# Side-chain replacements in a minibinder against a Bacteroidota toxin

The target is a toxin from Bacteroidota.

Target sequence: MNCKFLSVATFDRELKRLSKKYKSLKKDIENLKAEIEINPLLGTDLGEGYKKMRLEIASKNKGKRGGGRVITHEVLVNVNEEDETRNILFAVIYDKSEYDTVDMDIVKEIVQEYYSE

Starting binder sequence: SERARIRAERFRLIRQLARILERDIRRANAQAGEPQEFHLSNGIIYTQAINERLLEMFESDEDKTGATDEELVAIIDALFEVFMQMLYRRPQ

Structure prediction before any mutation:
Amino acid sequence: MNCKFLSVATFDRELKRLSKKYKSLKKDIENLKAEIEINPLLGTDLGEGYKKMRLEIASKNKGKRGGGRVITHEVLVNVNEEDETRNILFAVIYDKSEYDTVDMDIVKEIVQEYYSE
Amino acid sequence: SERARIRAERFRLIRQLARILERDIRRANAQAGEPQEFHLSNGIIYTQAINERLLEMFESDEDKTGATDEELVAIIDALFEVFMQMLYRRPQ
């Protein structure tokens, strides 16, 4: 099963901001992508194709529970074809030391606006 | 040109963020039963009326606004600040 990783503008801006704070962060995201590719059941299922992923931030020195979170949305494309692909959209990233949770109604609107463009 | 492409991308981003915020601010106002205000770090108080003005100004890809590149960046920064305040708000 092929994977394609996508991101919304709000995710990209937050990733840039947090990368200034945590120098490992871009590598930490690449590690997460690799985990997603291997394990299609990774993360907490929020329904409607949304998942919440634990993100280990190596430079944070807090272990897994004190790291970050990523919200994704997954769509299967080219269904029943040779190039059938899991499109995994990175919608939100946040640092658990800054915020405990996010408003999923807002996340859904981000994702809906992304797909409408 | 590179500048023209970057300006067009900035116009599209302003519209996208303002459209999201229009729906979210309306919901927040309805849930609170009163108009909500978002206090930006530069001292501006952002409201539904300001958001509606931005939607009008950036309705099309045509550069009708007269805004400088620096003003576009400032608008995008303001929109992101409001957006992040909305995203991390406690649910209704």
């Amino acid at each position: 099963m092929n994977c394609k990783f996508l991101s919304v503008a709000t995710f990209d801006r937050e990733l840039k901001r947090l990368s200034k704070k945590y120098k490992s962060l871009k590598k930490d995201i690449e590690n997460l992508k690799a985990e997603i590719e291997i394990n299609p059941l990774l993360g907490t299922d929020l329904g409607e194709g949304y998942k919440k992923m634990r993100l280990e931030i190596a430079s944070k020195n807090k272990g897994k529970r004190g790291g970050g979170r990523v919200i994704t949305h997954e769509v299967l494309v080219n269904v029943n074809e040779e190039d059938e692909t899991r499109n995994i959209l990175f919608a939100v990233i946040y640092d658990k030391s800054e915020y405990d949770t996010v408003d999923m109604d807002i996340v859904k609107e981000i994702v809906q606006e992304y797909y409408s463009e | 040109s590179e500048r023209a492409r970057i300006r067009a991308e900035r116009f599209r981003l302003i519209r996208q963020l303002a459209r999201i915020l229009e729906r979210d601010i309306r919901r927040a106002n309805a849930q609170a039963g009163e108009p909500q205000e978002f206090h930006l770090s530069n001292g501006i108080i952002y409201t539904q009326a300001i958001n509606e003005r931005l939607l009008e100004m950036f309705e099309s890809d045509e550069d009708k606004t007269g805004a400088t590149d620096e003003e576009l960046v400032a608008i995008i920064d303001a929109l992101f600040e409001v957006f992040m305040q909305m995203l991390y708000r406690r649910p209704q």

Every structure and binding effect described here is a computational prediction, not a measurement.

## Trial 1

Q: The starting design is the first baseline. Its Phe80, in helix 3, rests against the target's Thr10 and Arg13. Is predicted binding better with asparagine in place of Phe80, or not?

A: Not. It's worse, and the binder can no longer be placed on the target with confidence. A small polar amide probably cannot cover the surface that the phenyl ring does.

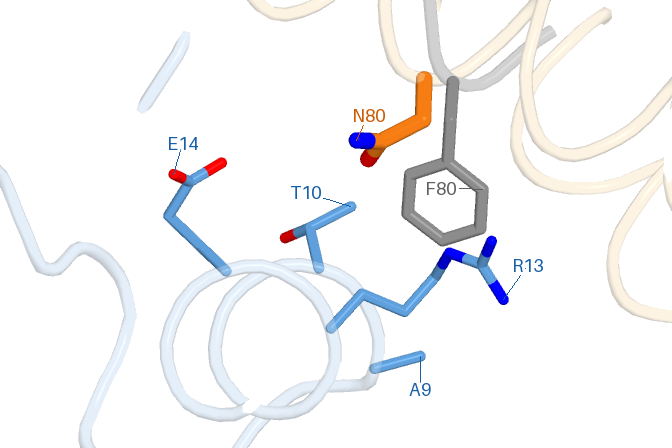
Asparagine (orange) in place of the binder's Phe80 (gray), with the target's Ala9, Thr10, Arg13 and Glu14 in blue. These views use one predicted model apiece and draw its polar contacts as dashes; the text counts only contacts that most of the models share.

## Trial 2

Q: The baseline keeps Phe80 against the target's Thr10 and Arg13. What does glutamate in place of Phe80 do to target engagement?

A: Weaker engagement is predicted, with no reliable bound arrangement. Glutamate could in principle pair with Arg13, but a charge seems a poor exchange for the ring's packing. Phe80 stays.

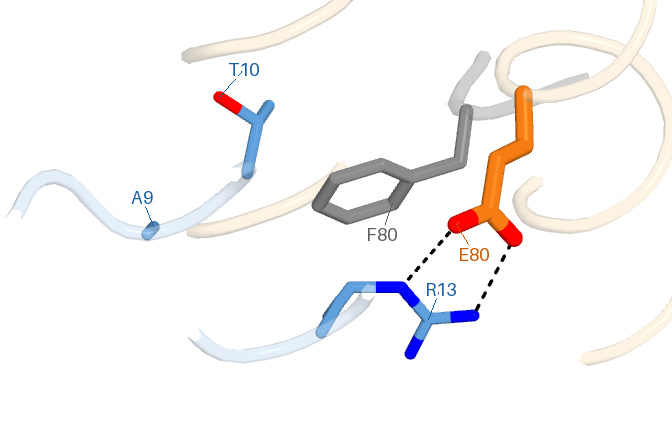
Glutamate in place of the binder's Phe80, with the target's Ala9, Thr10 and Arg13.

## Trial 3

Q: With isoleucine in place of Phe80, the binder's ring over the target's Thr10 and Arg13, is binding tightened or loosened?

A: Loosened, by the look of the prediction, and the binder's position is again uncertain. Hydrophobicity alone appears insufficient, so the size or flatness of the ring may matter. The baseline stands.

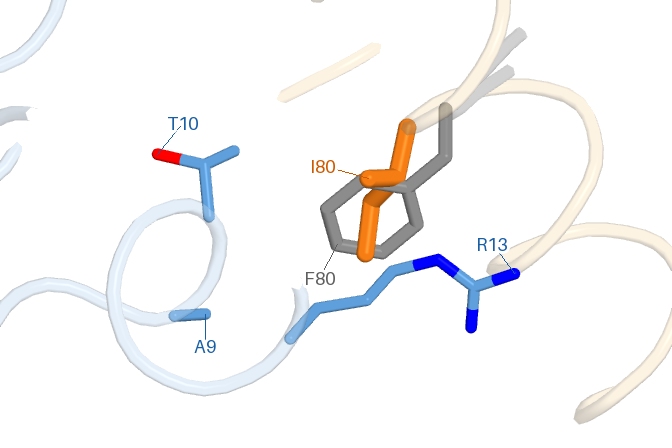
Isoleucine in place of the binder's Phe80, with the target's Ala9, Thr10 and Arg13.

## Trial 4

Q: Arg19, in the binder's helix 1, lies against the target's Glu113 and forms salt bridges with it and Glu117. Does asparagine in place of Arg19 tend to improve or spoil predicted binding?

A: It seems to do neither. Asn19 only grazes Glu113, and both salt bridges are gone. They probably add little, as is common for ion pairs that compete with water. The baseline keeps Arg19.

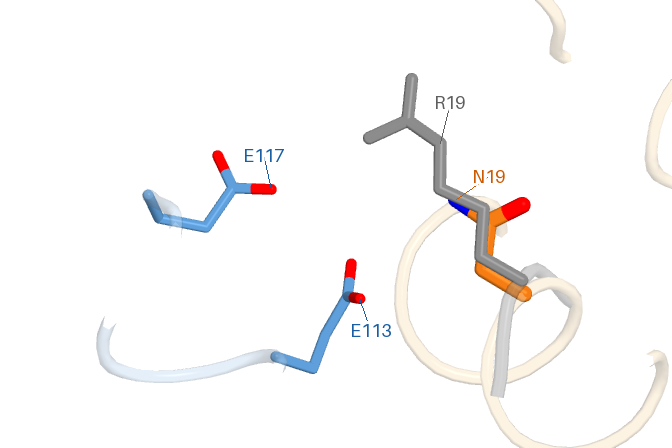
Asparagine in place of the binder's Arg19, with the target's Glu113 and Glu117.

## Trial 5

Q: Leu87, in the binder's helix 3, sits against the target's Val92, Val102 and Ile106, and its backbone hydrogen-bonds to that of the target's Asp103. Is this binder improved by arginine in place of Leu87?

A: It appears not; predicted binding worsens, and no trustworthy placement emerges. The likely cause is a long, charged side chain forced among nonpolar neighbours. Leu87 is retained.

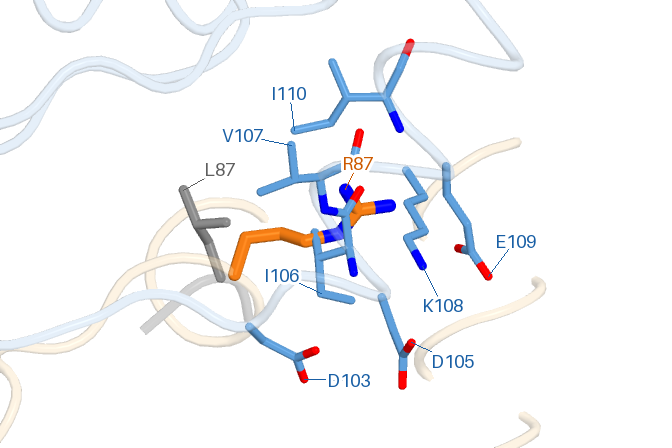
Arginine in place of the binder's Leu87, with the variant laid onto the earlier design's pose and target residues including Asp103, Ile106 and Ile110.

## Trial 6

Q: Leu13, in the binder's helix 1, only brushes the target's Ala9. In modelled binding, is alanine in place of Leu13 an improvement or a regression from the baseline?

A: A regression, and the bound arrangement becomes uncertain. So faint a contact does not explain the loss. Leucine may support the binder's own fold, and it stays.

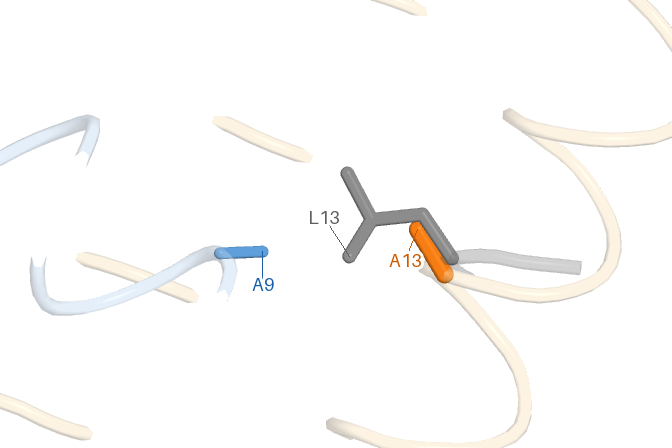
Alanine in place of the binder's Leu13, with the target's Ala9.

## Trial 7

Q: Asp24, in the binder's helix 1, touches the target's Ile106 and lies near its Glu109, which is also negative. Is predicted binding better with valine in place of Asp24, or not?

A: Better, yes, and by a wide margin. Val24 packs against both Ile106 and Glu109. Elsewhere, the binder's Gln16 gains a hydrogen bond to the target's Glu117 and the binder's Ile20 reaches Glu109, while the binder's Phe83 leaves the target's Thr10. Valine probably removes a charge repulsion while giving Ile106 a nonpolar partner. This variant becomes the baseline.

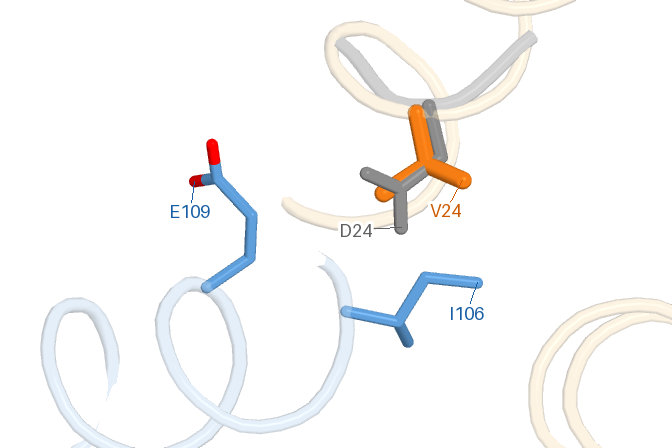
Valine in place of the binder's Asp24, with the target's Ile106 and Glu109.

## Trial 8

Q: The binder's Leu87 still meets the target's Val92, Val102 and Ile106 and shares a backbone hydrogen bond with Asp103. What is the consequence of proline in place of Leu87 for target engagement?

A: Weaker engagement is expected. Pro87 makes only glancing contact with Asp103 and Ile106, although the binder's Phe83 regains the target's Thr10. Proline lacks both leucine's reach and a backbone amide hydrogen, and it can distort a helix, which plausibly accounts for the lost packing and hydrogen bond. Leu87 stays.

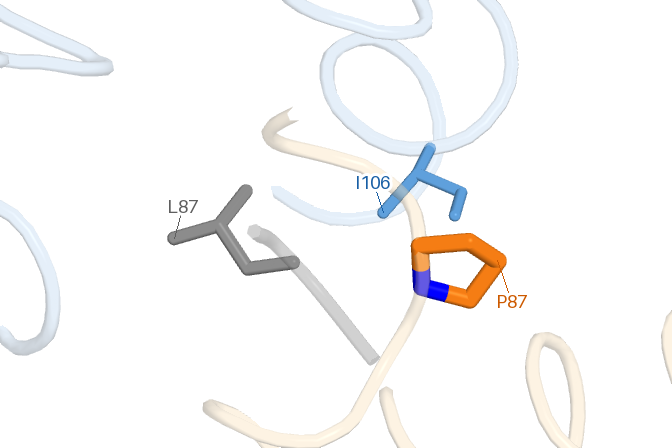
Proline in place of the binder's Leu87, with the old binder laid onto the new pose and the target's Ile106 shown.

## Trial 9

Q: In this baseline, the binder's Phe80 covers the target's Ala9, Thr10 and Arg13. With histidine in place of Phe80, is binding tightened or loosened?

A: Loosened, going by the prediction. His80 keeps Arg13 and both touches and hydrogen-bonds to the target's Glu14, but gives up Ala9 and Thr10. Elsewhere in the binder, Arg19 gains a salt bridge to the target's Glu117 as Gln16 loses its hydrogen bond there, Phe83 trades the target's Ile106 for Thr10, and Met84 reaches the target's Tyr99. Taken with the earlier replacements, this suggests that the site prefers a broad, nonpolar ring. Phe80 remains.

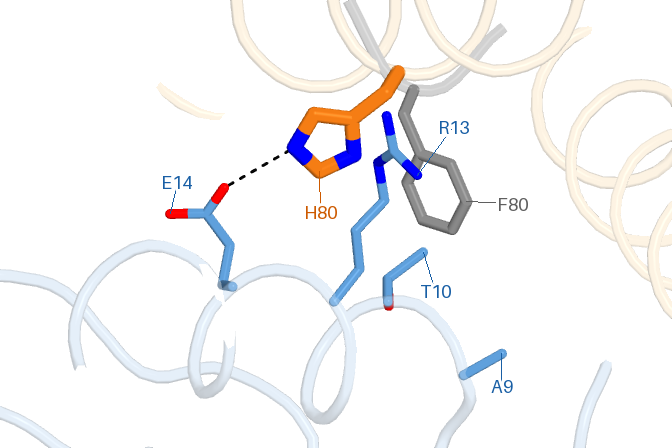
Histidine in place of the binder's Phe80, with the target's Ala9, Thr10, Arg13 and Glu14.

## Trial 10

Q: Met84, in the binder's helix 3, leans on the target's Glu14. Does phenylalanine in place of Met84 tend to improve or spoil computed binding?

A: It improves it greatly. Phe84 spans the target's Thr10, Arg13 and Glu14. The binder's Phe83 regains Thr10, and the binder's Tyr88 gains a hydrogen bond to Glu14 while losing one to the backbone of the target's Ile93. The binder's Ile20 slips off the target's Glu109. The rigid ring probably covers more of this target helix than flexible methionine does. Phe84 joins Val24 in the baseline.

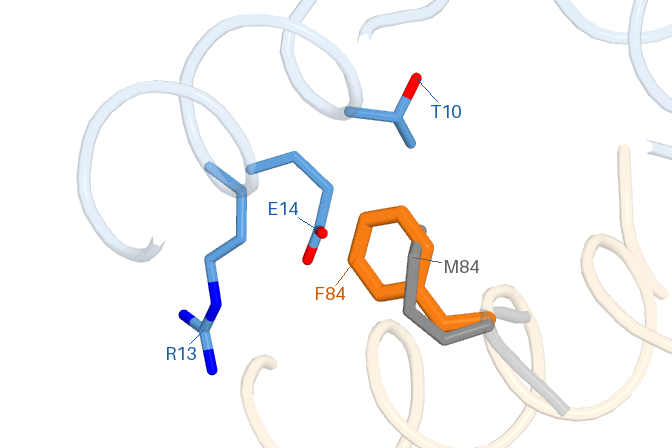
Phenylalanine in place of the binder's Met84, with the target's Thr10, Arg13 and Glu14.

## Trial 11

Q: The binder's Leu13 still has only marginal contact with the target's Ala9. Is this binder improved by methionine in place of Leu13?

A: It appears not; modelled binding worsens. Met13 makes no consistent contact with the target, and again the interface offers little explanation. Leucine's branched shape may fit within the binder better than either alanine or methionine. The baseline is unchanged.

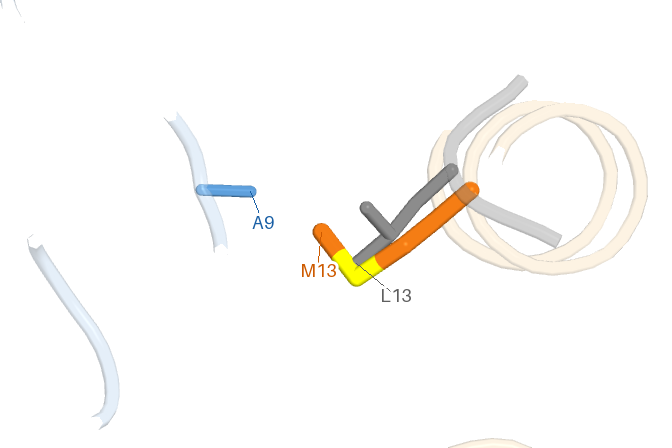
Methionine in place of the binder's Leu13, with the target's Ala9.

## Trial 12

Q: Pro91, in the loop that ends the binder, just skims the target's Asp103. In predicted binding, is histidine in place of Pro91 an improvement or a regression?

A: Neither; it performs on par with the baseline. His91 hydrogen-bonds to the backbone of the target's Lys96 and lies against Tyr99 and Asp100 in the same loop. The binder's Ile20 picks up the target's Glu109 and Ile110, and the binder's Tyr88 packs against the target's Glu14. Why these added contacts bring no benefit is unclear; losing proline's rigidity may offset them. Pro91 is kept.

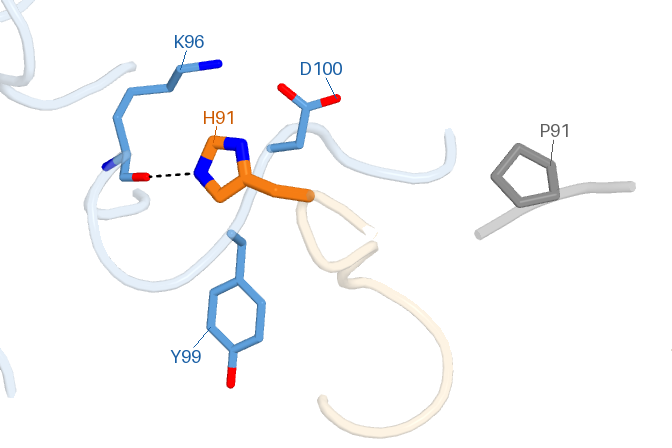
Histidine in place of the binder's Pro91, with the old binder laid onto the new pose and the target's Lys96, Tyr99 and Asp100 shown.

## Trial 13

Q: Phe83, in the binder's helix 3, contacts the target's Thr10, Ile106 and Ile110. Is predicted binding better with leucine in place of Phe83, or not?

A: Better, yes, although Leu83 retains only Ile110. The binder's Ile20 now packs against the target's Glu109 and Ile110, and the binder's Arg19 gains a salt bridge with the target's Glu117. The hydrogen bond from the binder's Tyr88 to the target's Glu14 is lost. A smaller side chain may let helix 1 settle more closely onto the target. Leu83 is carried into the baseline.

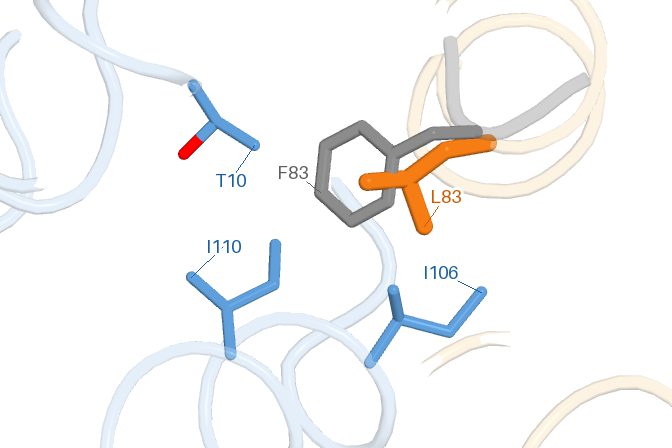
Leucine in place of the binder's Phe83, with the target's Thr10, Ile106 and Ile110.

## Trial 14

Q: Gln16, in the binder's helix 1, rests on the target's Glu113. What does methionine in place of Gln16 mean for predicted target engagement?

A: Probably no change. Met16 rests on Glu113 too, which suggests that a chain of similar length serves without the amide. The baseline keeps Gln16.

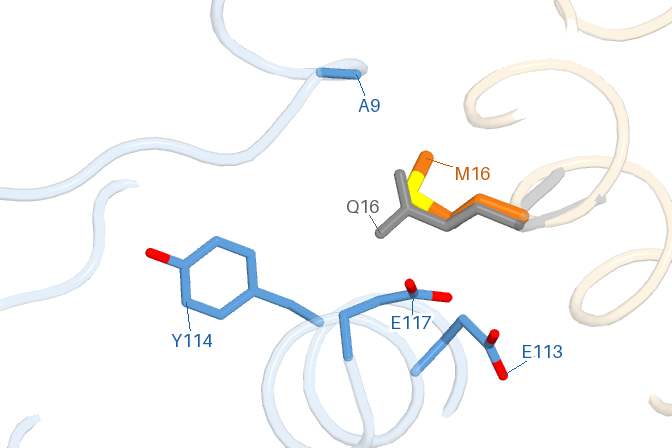
Methionine in place of the binder's Gln16, with the target's Ala9, Glu113, Tyr114 and Glu117.

## Trial 15

Q: Ile76, in the binder's helix 3, scarcely reaches the target's Arg13. With leucine in place of Ile76, is modelled binding tightened or loosened?

A: Seemingly neither. Leu76 has no dependable contact with the target, so this position is probably too peripheral for so mild a replacement to matter. Ile76 stays.

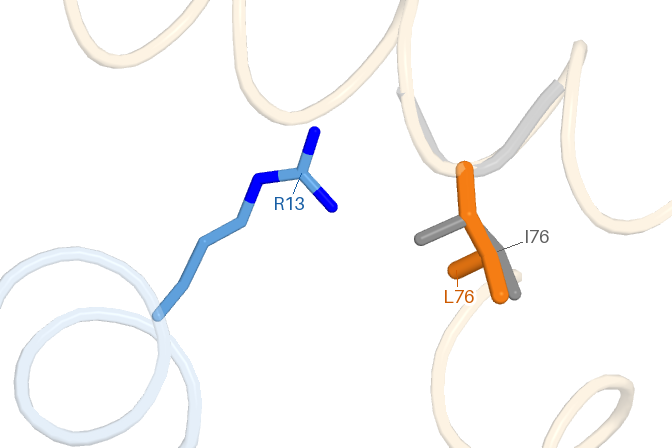
Leucine in place of the binder's Ile76, with the target's Arg13.

## Trial 16

Q: The binder's Arg19 lies along the target's Glu113, forming salt bridges with it and Glu117. Does histidine in place of Arg19 tend to improve or spoil predicted binding?

A: It seems to do neither. His19 still touches Glu113 but forms neither salt bridge. As with asparagine, those ion pairs appear dispensable. Arg19 is retained.

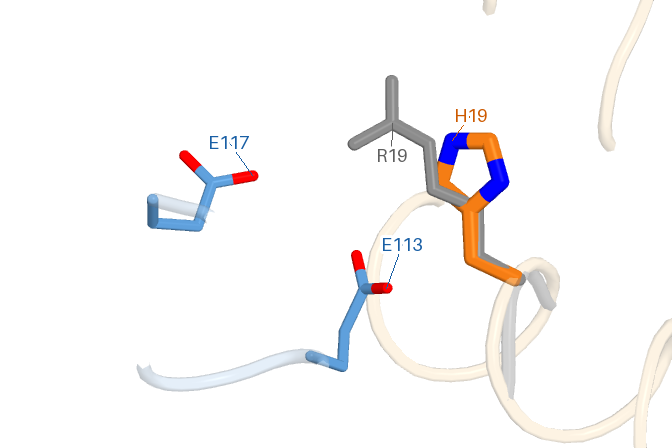
Histidine in place of the binder's Arg19, with the target's Glu113 and Glu117.

## The resulting design

The best design overall has valine in place of Asp24, leucine in place of Phe83 and phenylalanine in place of Met84. It is predicted to bind far better than the starting design, and its interface is modelled with confidence.

Final binder sequence: SERARIRAERFRLIRQLARILERVIRRANAQAGEPQEFHLSNGIIYTQAINERLLEMFESDEDKTGATDEELVAIIDALFEVLFQMLYRRPQ

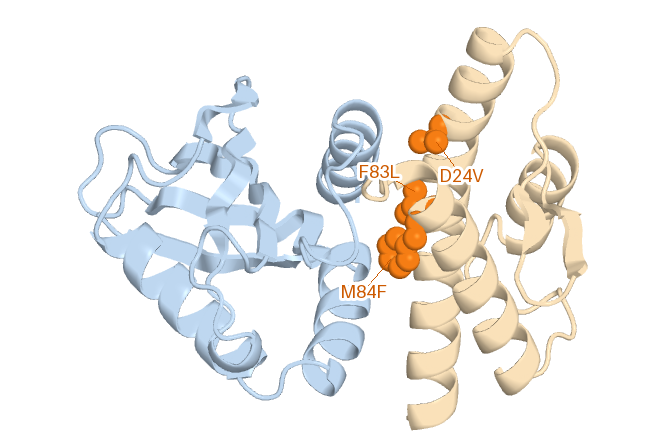
The whole final complex, with the target in pale blue, the binder in pale orange and the side chains that differ from the start as orange spheres.

## What this target wants from a binder

On the binder's helix 3, the predictions favor phenylalanine at both 80 and 84, together covering the target's Ala9, Thr10, Arg13 and Glu14. They favor leucine over phenylalanine at 83, beside the target's Ile110. They also favor leucine at 87, against the target's Val102 and Ile106, with a backbone hydrogen bond to Asp103.

On helix 1, they favor nonpolar valine at 24, facing the target's Ile106 and Glu109, and leucine at 13, although it hardly meets the target. Binder positions 16, 19, 76 and 91 tolerate the replacements tried without benefiting from them.

Other modelled contacts are untested by replacement. The binder's Ile20, Arg23 and Arg27 gather around the target's Glu109, and the binder's Asp77 pairs with the target's Arg13. The binder's Tyr88, Arg89 and Arg90 lie along the target's strand and loop from Val92 to Asp103.

The predictions argue against a negative charge at binder position 24, arginine or proline at 87, alanine or methionine at 13, and a polar or smaller aliphatic side chain at 80. They do not reliably reward added contacts, especially a hydrogen bond gained at the expense of nonpolar packing.